An exposed phenylalanine, set on a strand among loops and helices rich in acidic residues, marks this site on the target, phosphoheptose isomerase from Planctomycetota. The binder is an antibody Fv.

Target sequence: MTNDHLKDQIQHATEVVRSVLHQPKPTLGIDLDGCVDEAPGFFQILSTVWPGDVLVITFRSDRERAIADLEKHRIRFTDVVLVNSFDQKAEVIAERQVSFYIDDQPEMLRNISAKTAVMLFRNEGNFDFEDKKWMFSDRTGKLV

Starting design: VH: QVQLQESGPGLVKPSQTLSLTCSFSGFSIGRTSFRPGWIRQPSGKGLEWLAYIDRYDDKEYNPSLKSRLTISKDTSKNQVSLKITSVTAADTAVYFCARIRHGLFNYWGQGTLVTVSS VL: DIQMTQSTSSLSASVGDRVTITCRASQRIDNFLAWYQQKPGKAVKLLIYYAKNLLSGVPSRFSGSGSGTDYTLTISSLQQEDFATYFCQQFYSDSYTFGQGTKLEIK

Predicted complex (target, then binder):
Amino acid sequence: MTNDHLKDQIQHATEVVRSVLHQPKPTLGIDLDGCVDEAPGFFQILSTVWPGDVLVITFRSDRERAIADLEKHRIRFTDVVLVNSFDQKAEVIAERQVSFYIDDQPEMLRNISAKTAVMLFRNEGNFDFEDKKWMFSDRTGKLV
Amino acid sequence: QVQLQESGPGLVKPSQTLSLTCSFSGFSIGRTSFRPGWIRQPSGKGLEWLAYIDRYDDKEYNPSLKSRLTISKDTSKNQVSLKITSVTAADTAVYFCARIRHGLFNYWGQGTLVTVSS
Amino acid sequence: DIQMTQSTSSLSASVGDRVTITCRASQRIDNFLAWYQQKPGKAVKLLIYYAKNLLSGVPSRFSGSGSGTDYTLTISSLQQEDFATYFCQQFYSDSYTFGQGTKLEIK
Repeated sequence: MTNDHLKDQIQHATEVVRSVLHQPKPTLGIDLDGCVDEAPGFFQILSTVWPGDVLVITFRSDRERAIADLEKHRIRFTDVVLVNSFDQKAEVIAERQVSFYIDDQPEMLRNISAKTAVMLFRNEGNFDFEDKKWMFSDRTGKLV
Repeated sequence: QVQLQESGPGLVKPSQTLSLTCSFSGFSIGRTSFRPGWIRQPSGKGLEWLAYIDRYDDKEYNPSLKSRLTISKDTSKNQVSLKITSVTAADTAVYFCARIRHGLFNYWGQGTLVTVSS
Repeated sequence: DIQMTQSTSSLSASVGDRVTITCRASQRIDNFLAWYQQKPGKAVKLLIYYAKNLLSGVPSRFSGSGSGTDYTLTISSLQQEDFATYFCQQFYSDSYTFGQGTKLEIK
């Protein structure tokens, strides 16, 4: 291997490292009620290992109580954003450039742009465990 | 297929204890994030929330009635019960059980009338 | 406790009418408001949550509006099956309270 080949390999590795270091860390968005409170152990681990910001977006009206519940479950979070409409949730997700979002309300997920990866968290609010059917908000909140 | 069915005494004498039971089908009250709860409606009047209980047995009561209310659950029977002590004519109402999530009463029973009369 | 006031206890209207039912909170509740329909002999039905969102299966003629302390439920073209009593409810606090109800009667 000549000195020219070694120089080329070092420059390539340097460019790869610089590219990884310049990548913005993805922001994770999570819902509190219907998500964290349903699976607190999972969201604790997810929030702790997540490499970027963790944003809690919630319909709660009491910020201090929301924070207390998150701390009870040992959730790592960068910020807690209170909202009072589905449109506000979607706006916060867009404005804060959330890369990945988890919520249990399928109506809310319809308003999120394709730039954000979304996950629907299954619970008894959106899935009938007896009939094994999703209760999507088509027009009824129940499957037909 | 979610069904809520109230059961109560119909008639209760003043000063006695009113006991109500709600039977749930289509979901388990022991494993759900939904909170079983109770609401009442006196004849020709508005609705009054009474209590709810969650899967962790944490309870909340209407502050104006708290000293007279006891809510409990029996997960093996999938039932929730409410007791109201020292009843008076003011406790005459239709009593509903409901399923509560995020402060929303999304399923209700059909109600059971309880009359307090001597 | 947050008091919810429905100033009109009874409304008379005809099929096809536009009907508006109002609800006022004693303090700001910032869209933490729901609307319910109660029909004689039937279970109470949730219609609207977070002030403006129709629950799935609720006809599109129903709509909710308002903010802060003042909220309205509107039925754009009244149908025979809409004859019922309508309640607002706040869930801003954990001490849930309801309005007194507005009974919608058909002329």

All structures and outcomes here come from comparing computed models of the interface, and none is measured. Binder residues carry H: or L: for the heavy or light chain and are numbered sequentially along each; target residues have no prefix. Each trial mutates the working design, the best so far.

Trial 1 changes H:His102 to Trp and H:Tyr107 to Glu, both in CDR-H3. The starting design cannot be placed reliably on the target, so their original contacts are unknown. With these mutations, the binder is predicted to bind less tightly. Its placement stays uncertain, leaving the loss unexplained.

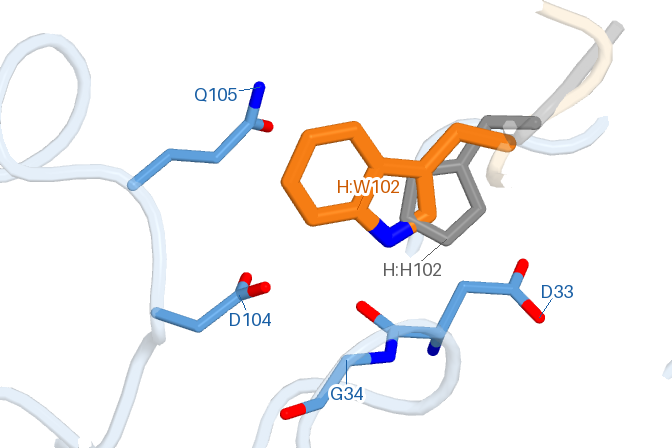
H:His102 to Trp near Asp33, Gly34, Asp104 and Gln105, with the old side chain gray, the new one orange and target residues blue. Here and below, any dashes link polar atoms that lie close in one sampled model; the text counts only contacts that most of the models share.

Trial 2 changes L:Asp30 to Arg, reversing a CDR-L1 charge whose partners are unknown. Relative to the working design, this weakens the predicted association. Again, no dependable structure suggests a reason.

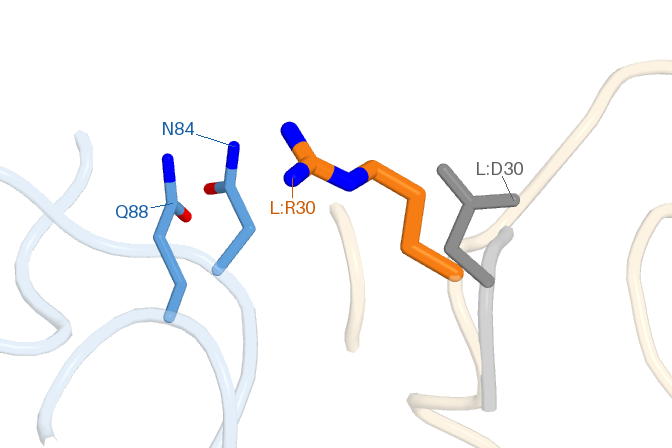
L:Asp30 to Arg near Asn84 and Gln88, with the old binder laid onto the new pose.

Trial 3 changes H:Ser33 to Lys in CDR-H1, also without known contacts. The mutation is predicted to impair binding. Where the longer, positive side chain lies is unresolved, and the starting design stays.

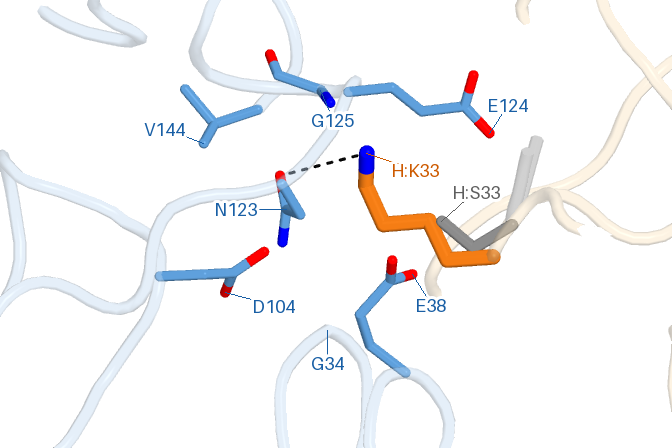
H:Ser33 to Lys near Glu38, Asp104 and Glu124.

Trial 4 changes H:Arg101 to Tyr and H:His102 to Lys in the still unplaced CDR-H3. The computed verdict is a probable improvement, and both are kept. The binder now has a credible pose. H:Tyr101 hydrogen-bonds to Asp104 and rests against Gly125 and Phe136. H:Lys102 forms salt bridges with Asp31 and Asp104 and hydrogen-bonds to Gln105 and the Asp33 backbone. A flexible cation plausibly suits this acidic pocket better than histidine or tryptophan, though neither mutation is tested alone.

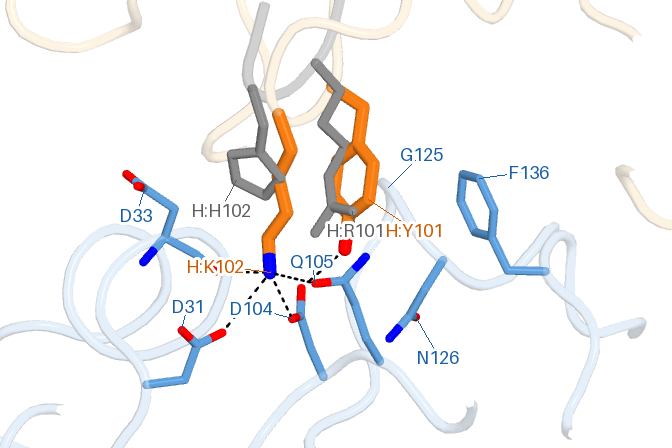
H:Arg101 to Tyr and H:His102 to Lys among Asp31, Asp33, Asp104, Gln105 and Phe136.

Trial 5 changes H:Gly103 to Gln, at a CDR-H3 position with no persistent target contact. According to the prediction, this variant binds far better than the working design, which it replaces. The glutamine only grazes Asp33, Phe59 and Arg60. Elsewhere, H:Asp54 gains a salt bridge with Lys72 and L:Asn31 a hydrogen bond to the Asn84 backbone, while H:Arg99 releases the Glu124 backbone and L:Tyr49 leaves Glu107. The glutamine's own contacts hardly explain the gain; replacing flexible glycine may steady the loop.

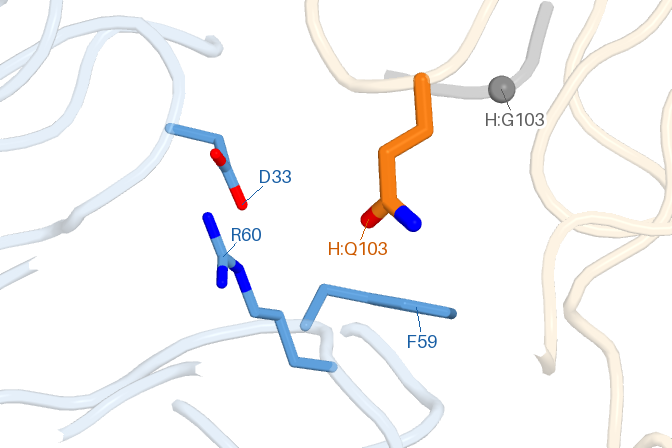
H:Gly103 to Gln beside Asp33, Phe59 and Arg60.

Trial 6 changes H:Arg55 to Tyr in CDR-H2 and L:Asn53 to Gln in CDR-L2. The arginine lies against Pro40, the asparagine against Phe86. For predicted binding, the result is a gain, and both mutations carry forward. H:Tyr55 makes no lasting contact, while L:Gln53 stays on Phe86. H:Arg31 gains salt bridges with Glu38 and Glu124, and H:Thr32 bonds to the Asp37 backbone, although H:Tyr101 loses its bond to Asp104. The benefit may come indirectly, through a better seated CDR-H1.

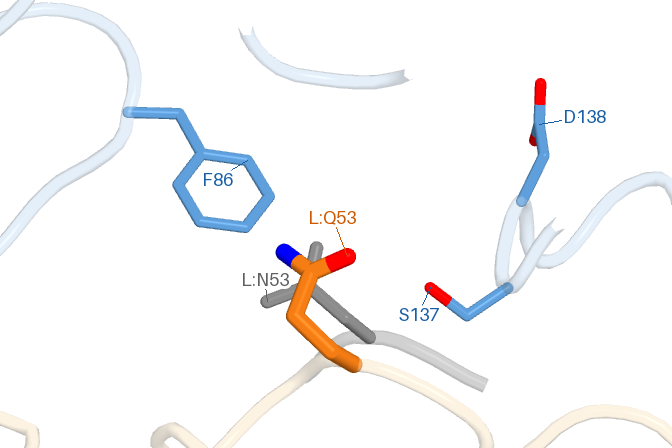
L:Asn53 to Gln near Phe86, Ser137 and Asp138.

Trial 7 changes H:Arg31 to Asn and H:Tyr56 to Trp. The arginine holds those salt bridges; the CDR-H2 tyrosine lies against helical Lys72 and His73, hydrogen-bonding to the latter. With these mutations, the binder is expected to bind less tightly. The pose shifts, and H:Trp56 keeps the His73 bond while reaching Pro40 and Arg74. H:Asn31 only brushes Glu124, and H:Ser33 loses its bond to Glu38. Lost charge pairing is a likely cause, though the bulkier ring may contribute.

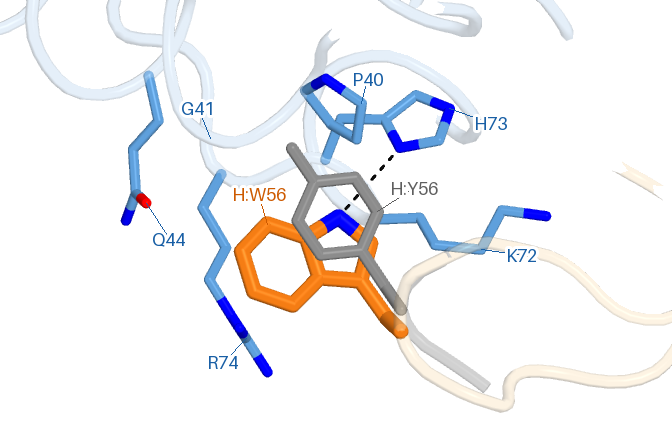
H:Tyr56 to Trp near Pro40, Lys72, His73 and Arg74, with the old binder laid onto the new pose.

Trial 8 changes L:Phe32 to Val in CDR-L1 and L:Leu54 to Tyr in CDR-L2. The phenylalanine nestles among Phe59, Arg60, Ser61 and Asn84, while the leucine skims Ser137. Relative to the working design, the pair weakens the modelled association. In a shifted pose, L:Tyr54 meets Arg139 and Thr140, but L:Val32 scarcely reaches Phe59. L:Asn31 loses its Asn84 bond and L:Tyr50 leaves Phe86. Valine is probably too small to replace the ring.

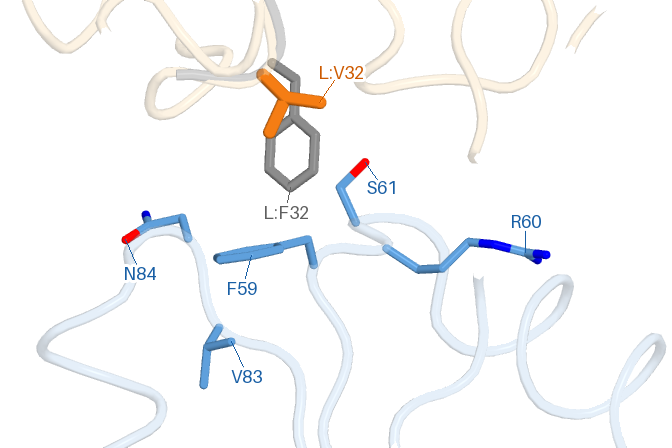
L:Phe32 to Val beside Phe59, Arg60, Ser61 and Asn84.

Trial 9 changes only L:Phe32 to Tyr, adding a hydroxyl to the ring in that same niche. This is predicted to impair binding severely. The tyrosine keeps the ring's contacts and adds hydrogen bonds to the Phe59 and Val83 backbones, yet the same L:Asn31 and L:Tyr50 contacts disappear. Accommodating the hydroxyl may displace these neighbors, and burying it costs bonds to water. New hydrogen bonds need not mean a better design.

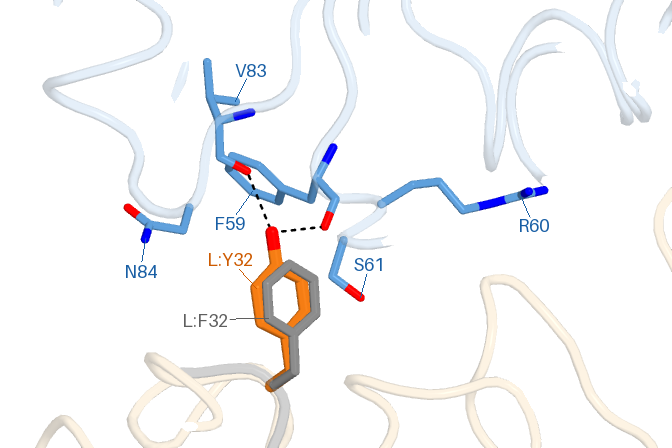
L:Phe32 to Tyr beside Phe59, Val83 and Asn84.

Trial 10 changes H:Asp54 to Gln in CDR-H2 and L:Tyr50 to Glu in CDR-L2. The aspartate pairs with Lys72, and the tyrosine leans on Phe59 and Phe86. The computed verdict is a probable large impairment. The binder shifts, H:Gln54 merely grazes Arg65, and L:Glu50 keeps Phe59 but loses Phe86, bonding to Gln105 in place of L:Tyr49. Removing a salt bridge and putting charge on an aromatic patch could both be costly.

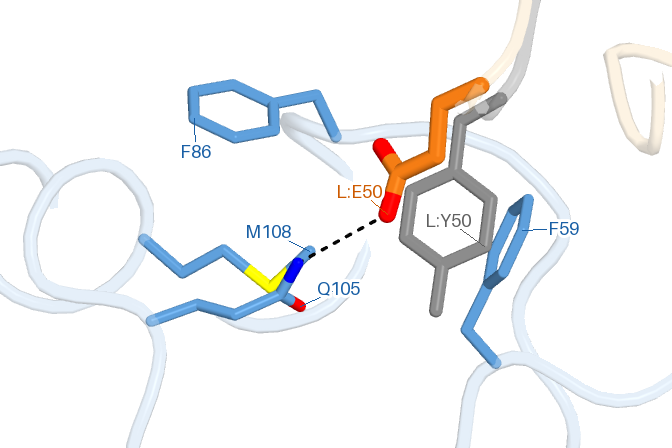
L:Tyr50 to Glu near Phe59, Phe86 and Gln105.

Trial 11 changes H:Tyr56 to Lys and H:Lys102 to Gln. The tyrosine contacts Lys72 and His73; H:Lys102 now sits against Asp33 and Gly34 and pairs with Asp104. According to the prediction, the variant binds far worse. The pose moves, H:Lys56 hardly meets Lys72, and H:Gln102 offers only hydrogen bonds to Asp104 and the Asp33 backbone in place of the salt bridge. The acidic pocket probably prefers a cation, while Lys72 may repel one.

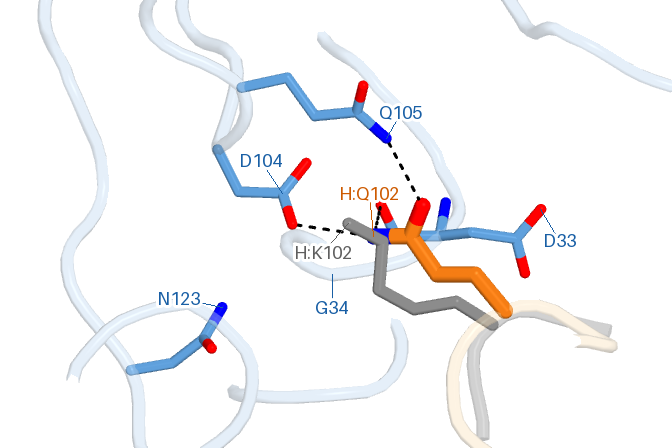
H:Lys102 to Gln among Asp33, Gly34 and Asp104.

Trial 12 changes H:Tyr56 to Asp and H:Gln103 to Asn, replacing the ring on Lys72 and His73 and shortening a side chain that now rests on Asp33. For predicted binding, the result is a large loss. H:Asp56 forms a salt bridge with Lys72 in a shifted pose, but H:Asn103 has no stable contact. Asparagine may be too short, although the two effects cannot be separated.

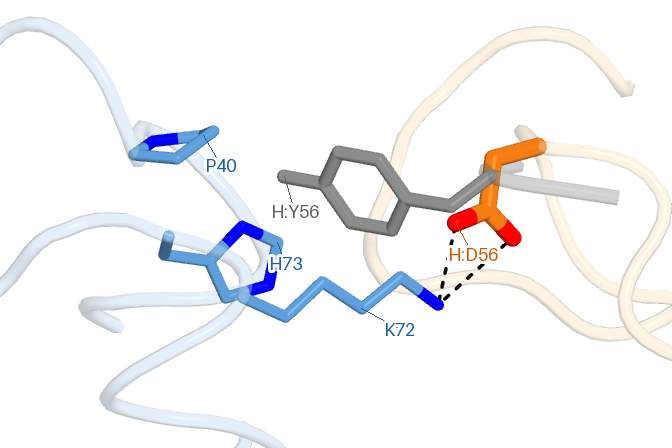
H:Tyr56 to Asp near Pro40, Lys72 and His73.

Trial 13 starts from the same contacts, changing H:Tyr56 to Asp and H:Gln103 to Gly. With this pair, the binder is predicted to bind far less tightly. The Lys72 salt bridge forms again, but glycine loses touch with the target, the pose shifts, and H:Ser33 loses its backbone bond to Asp37. Taken with trial 5, this suggests that removing the glutamine accounts for much of the loss.

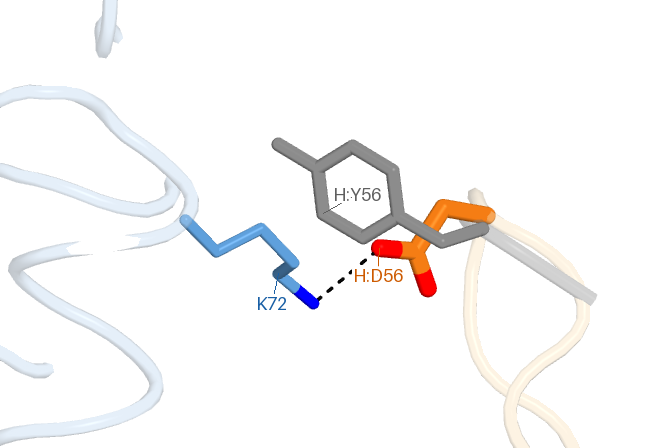
H:Tyr56 to Asp beside Lys72, with the old binder laid onto the new pose.

Trial 14 changes H:Arg31 to Tyr and L:Tyr49 to Trp. The arginine bridges Glu38 and Glu124, and the framework tyrosine hydrogen-bonds to Gln105 and Ser137. Relative to the working design, the mutations weaken the computed association. H:Tyr31 finds no steady partner, and L:Trp49 only skims Gln105. Both rings give up specific polar contacts, which a new salt bridge from H:Arg35 to Asp37 apparently cannot offset.

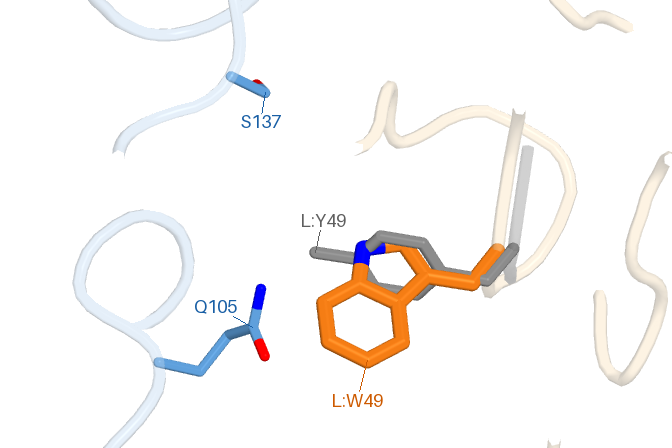
L:Tyr49 to Trp beside Gln105 and Ser137.

Trial 15 changes H:Tyr56 to Ala, removing the ring from Lys72 and His73, and L:Asp94 to Tyr in CDR-L3, where the aspartate pairs with Arg65 but sits near like-charged Asp62. Together they have little predicted effect on binding, and neither is kept. H:Ala56 just reaches Lys72, while H:Tyr55 settles against Lys72 and His73. L:Tyr94 hydrogen-bonds to Arg60 and lies along Arg65. H:Tyr55 may stand in for the missing ring, or the mutations may cancel.

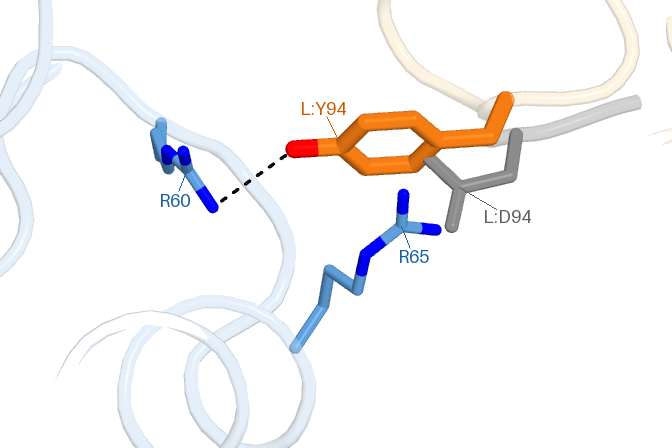
L:Asp94 to Tyr beside Arg60 and Arg65.

The best design is that of trial 6, carrying H:Tyr55, H:Tyr101, H:Lys102, H:Gln103 and L:Gln53. Its interface is confidently modelled, and it is predicted to bind far better than the start.

Final design: VH: QVQLQESGPGLVKPSQTLSLTCSFSGFSIGRTSFRPGWIRQPSGKGLEWLAYIDYYDDKEYNPSLKSRLTISKDTSKNQVSLKITSVTAADTAVYFCARIYKQLFNYWGQGTLVTVSS VL: DIQMTQSTSSLSASVGDRVTITCRASQRIDNFLAWYQQKPGKAVKLLIYYAKQLLSGVPSRFSGSGSGTDYTLTISSLQQEDFATYFCQQFYSDSYTFGQGTKLEIK

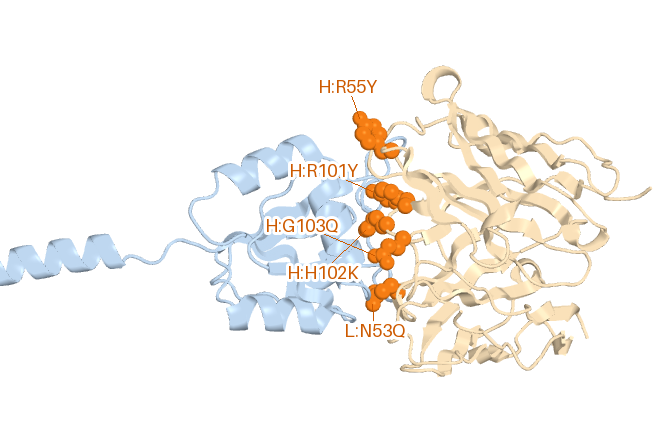
The final complex, with the target pale blue, the binder pale orange and side chains that differ from the start as orange spheres.

The predictions favor positive side chains facing the target's acidic residues: H:Lys102 at Asp104, H:Arg31 at Glu38 and Glu124, and H:Arg99 at Glu124. Nearby, H:Tyr101 hydrogen-bonds to Glu38 and Asn123, and H:Gln103, strongly preferred over glycine, rests on Asp33. The basic residues are met by acids, with H:Asp54 and H:Asp58 at Lys72 and H:Glu60 at Arg65. Around Phe59 and Phe86, the models favor the rings of L:Phe32 and L:Tyr50, with L:Tyr49 bonding to Gln105 and Ser137.

They argue most directly against a hydroxyl on L:Phe32 or glycine in place of H:Gln103. Paired mutations also caution against shrinking either residue, neutralizing H:Arg31, H:Asp54 or H:Lys102, or placing charge on the aromatic patch. H:Tyr56 and L:Asp94 look more negotiable, although every variant with a charge replacing H:Tyr56 is predicted to bind far worse.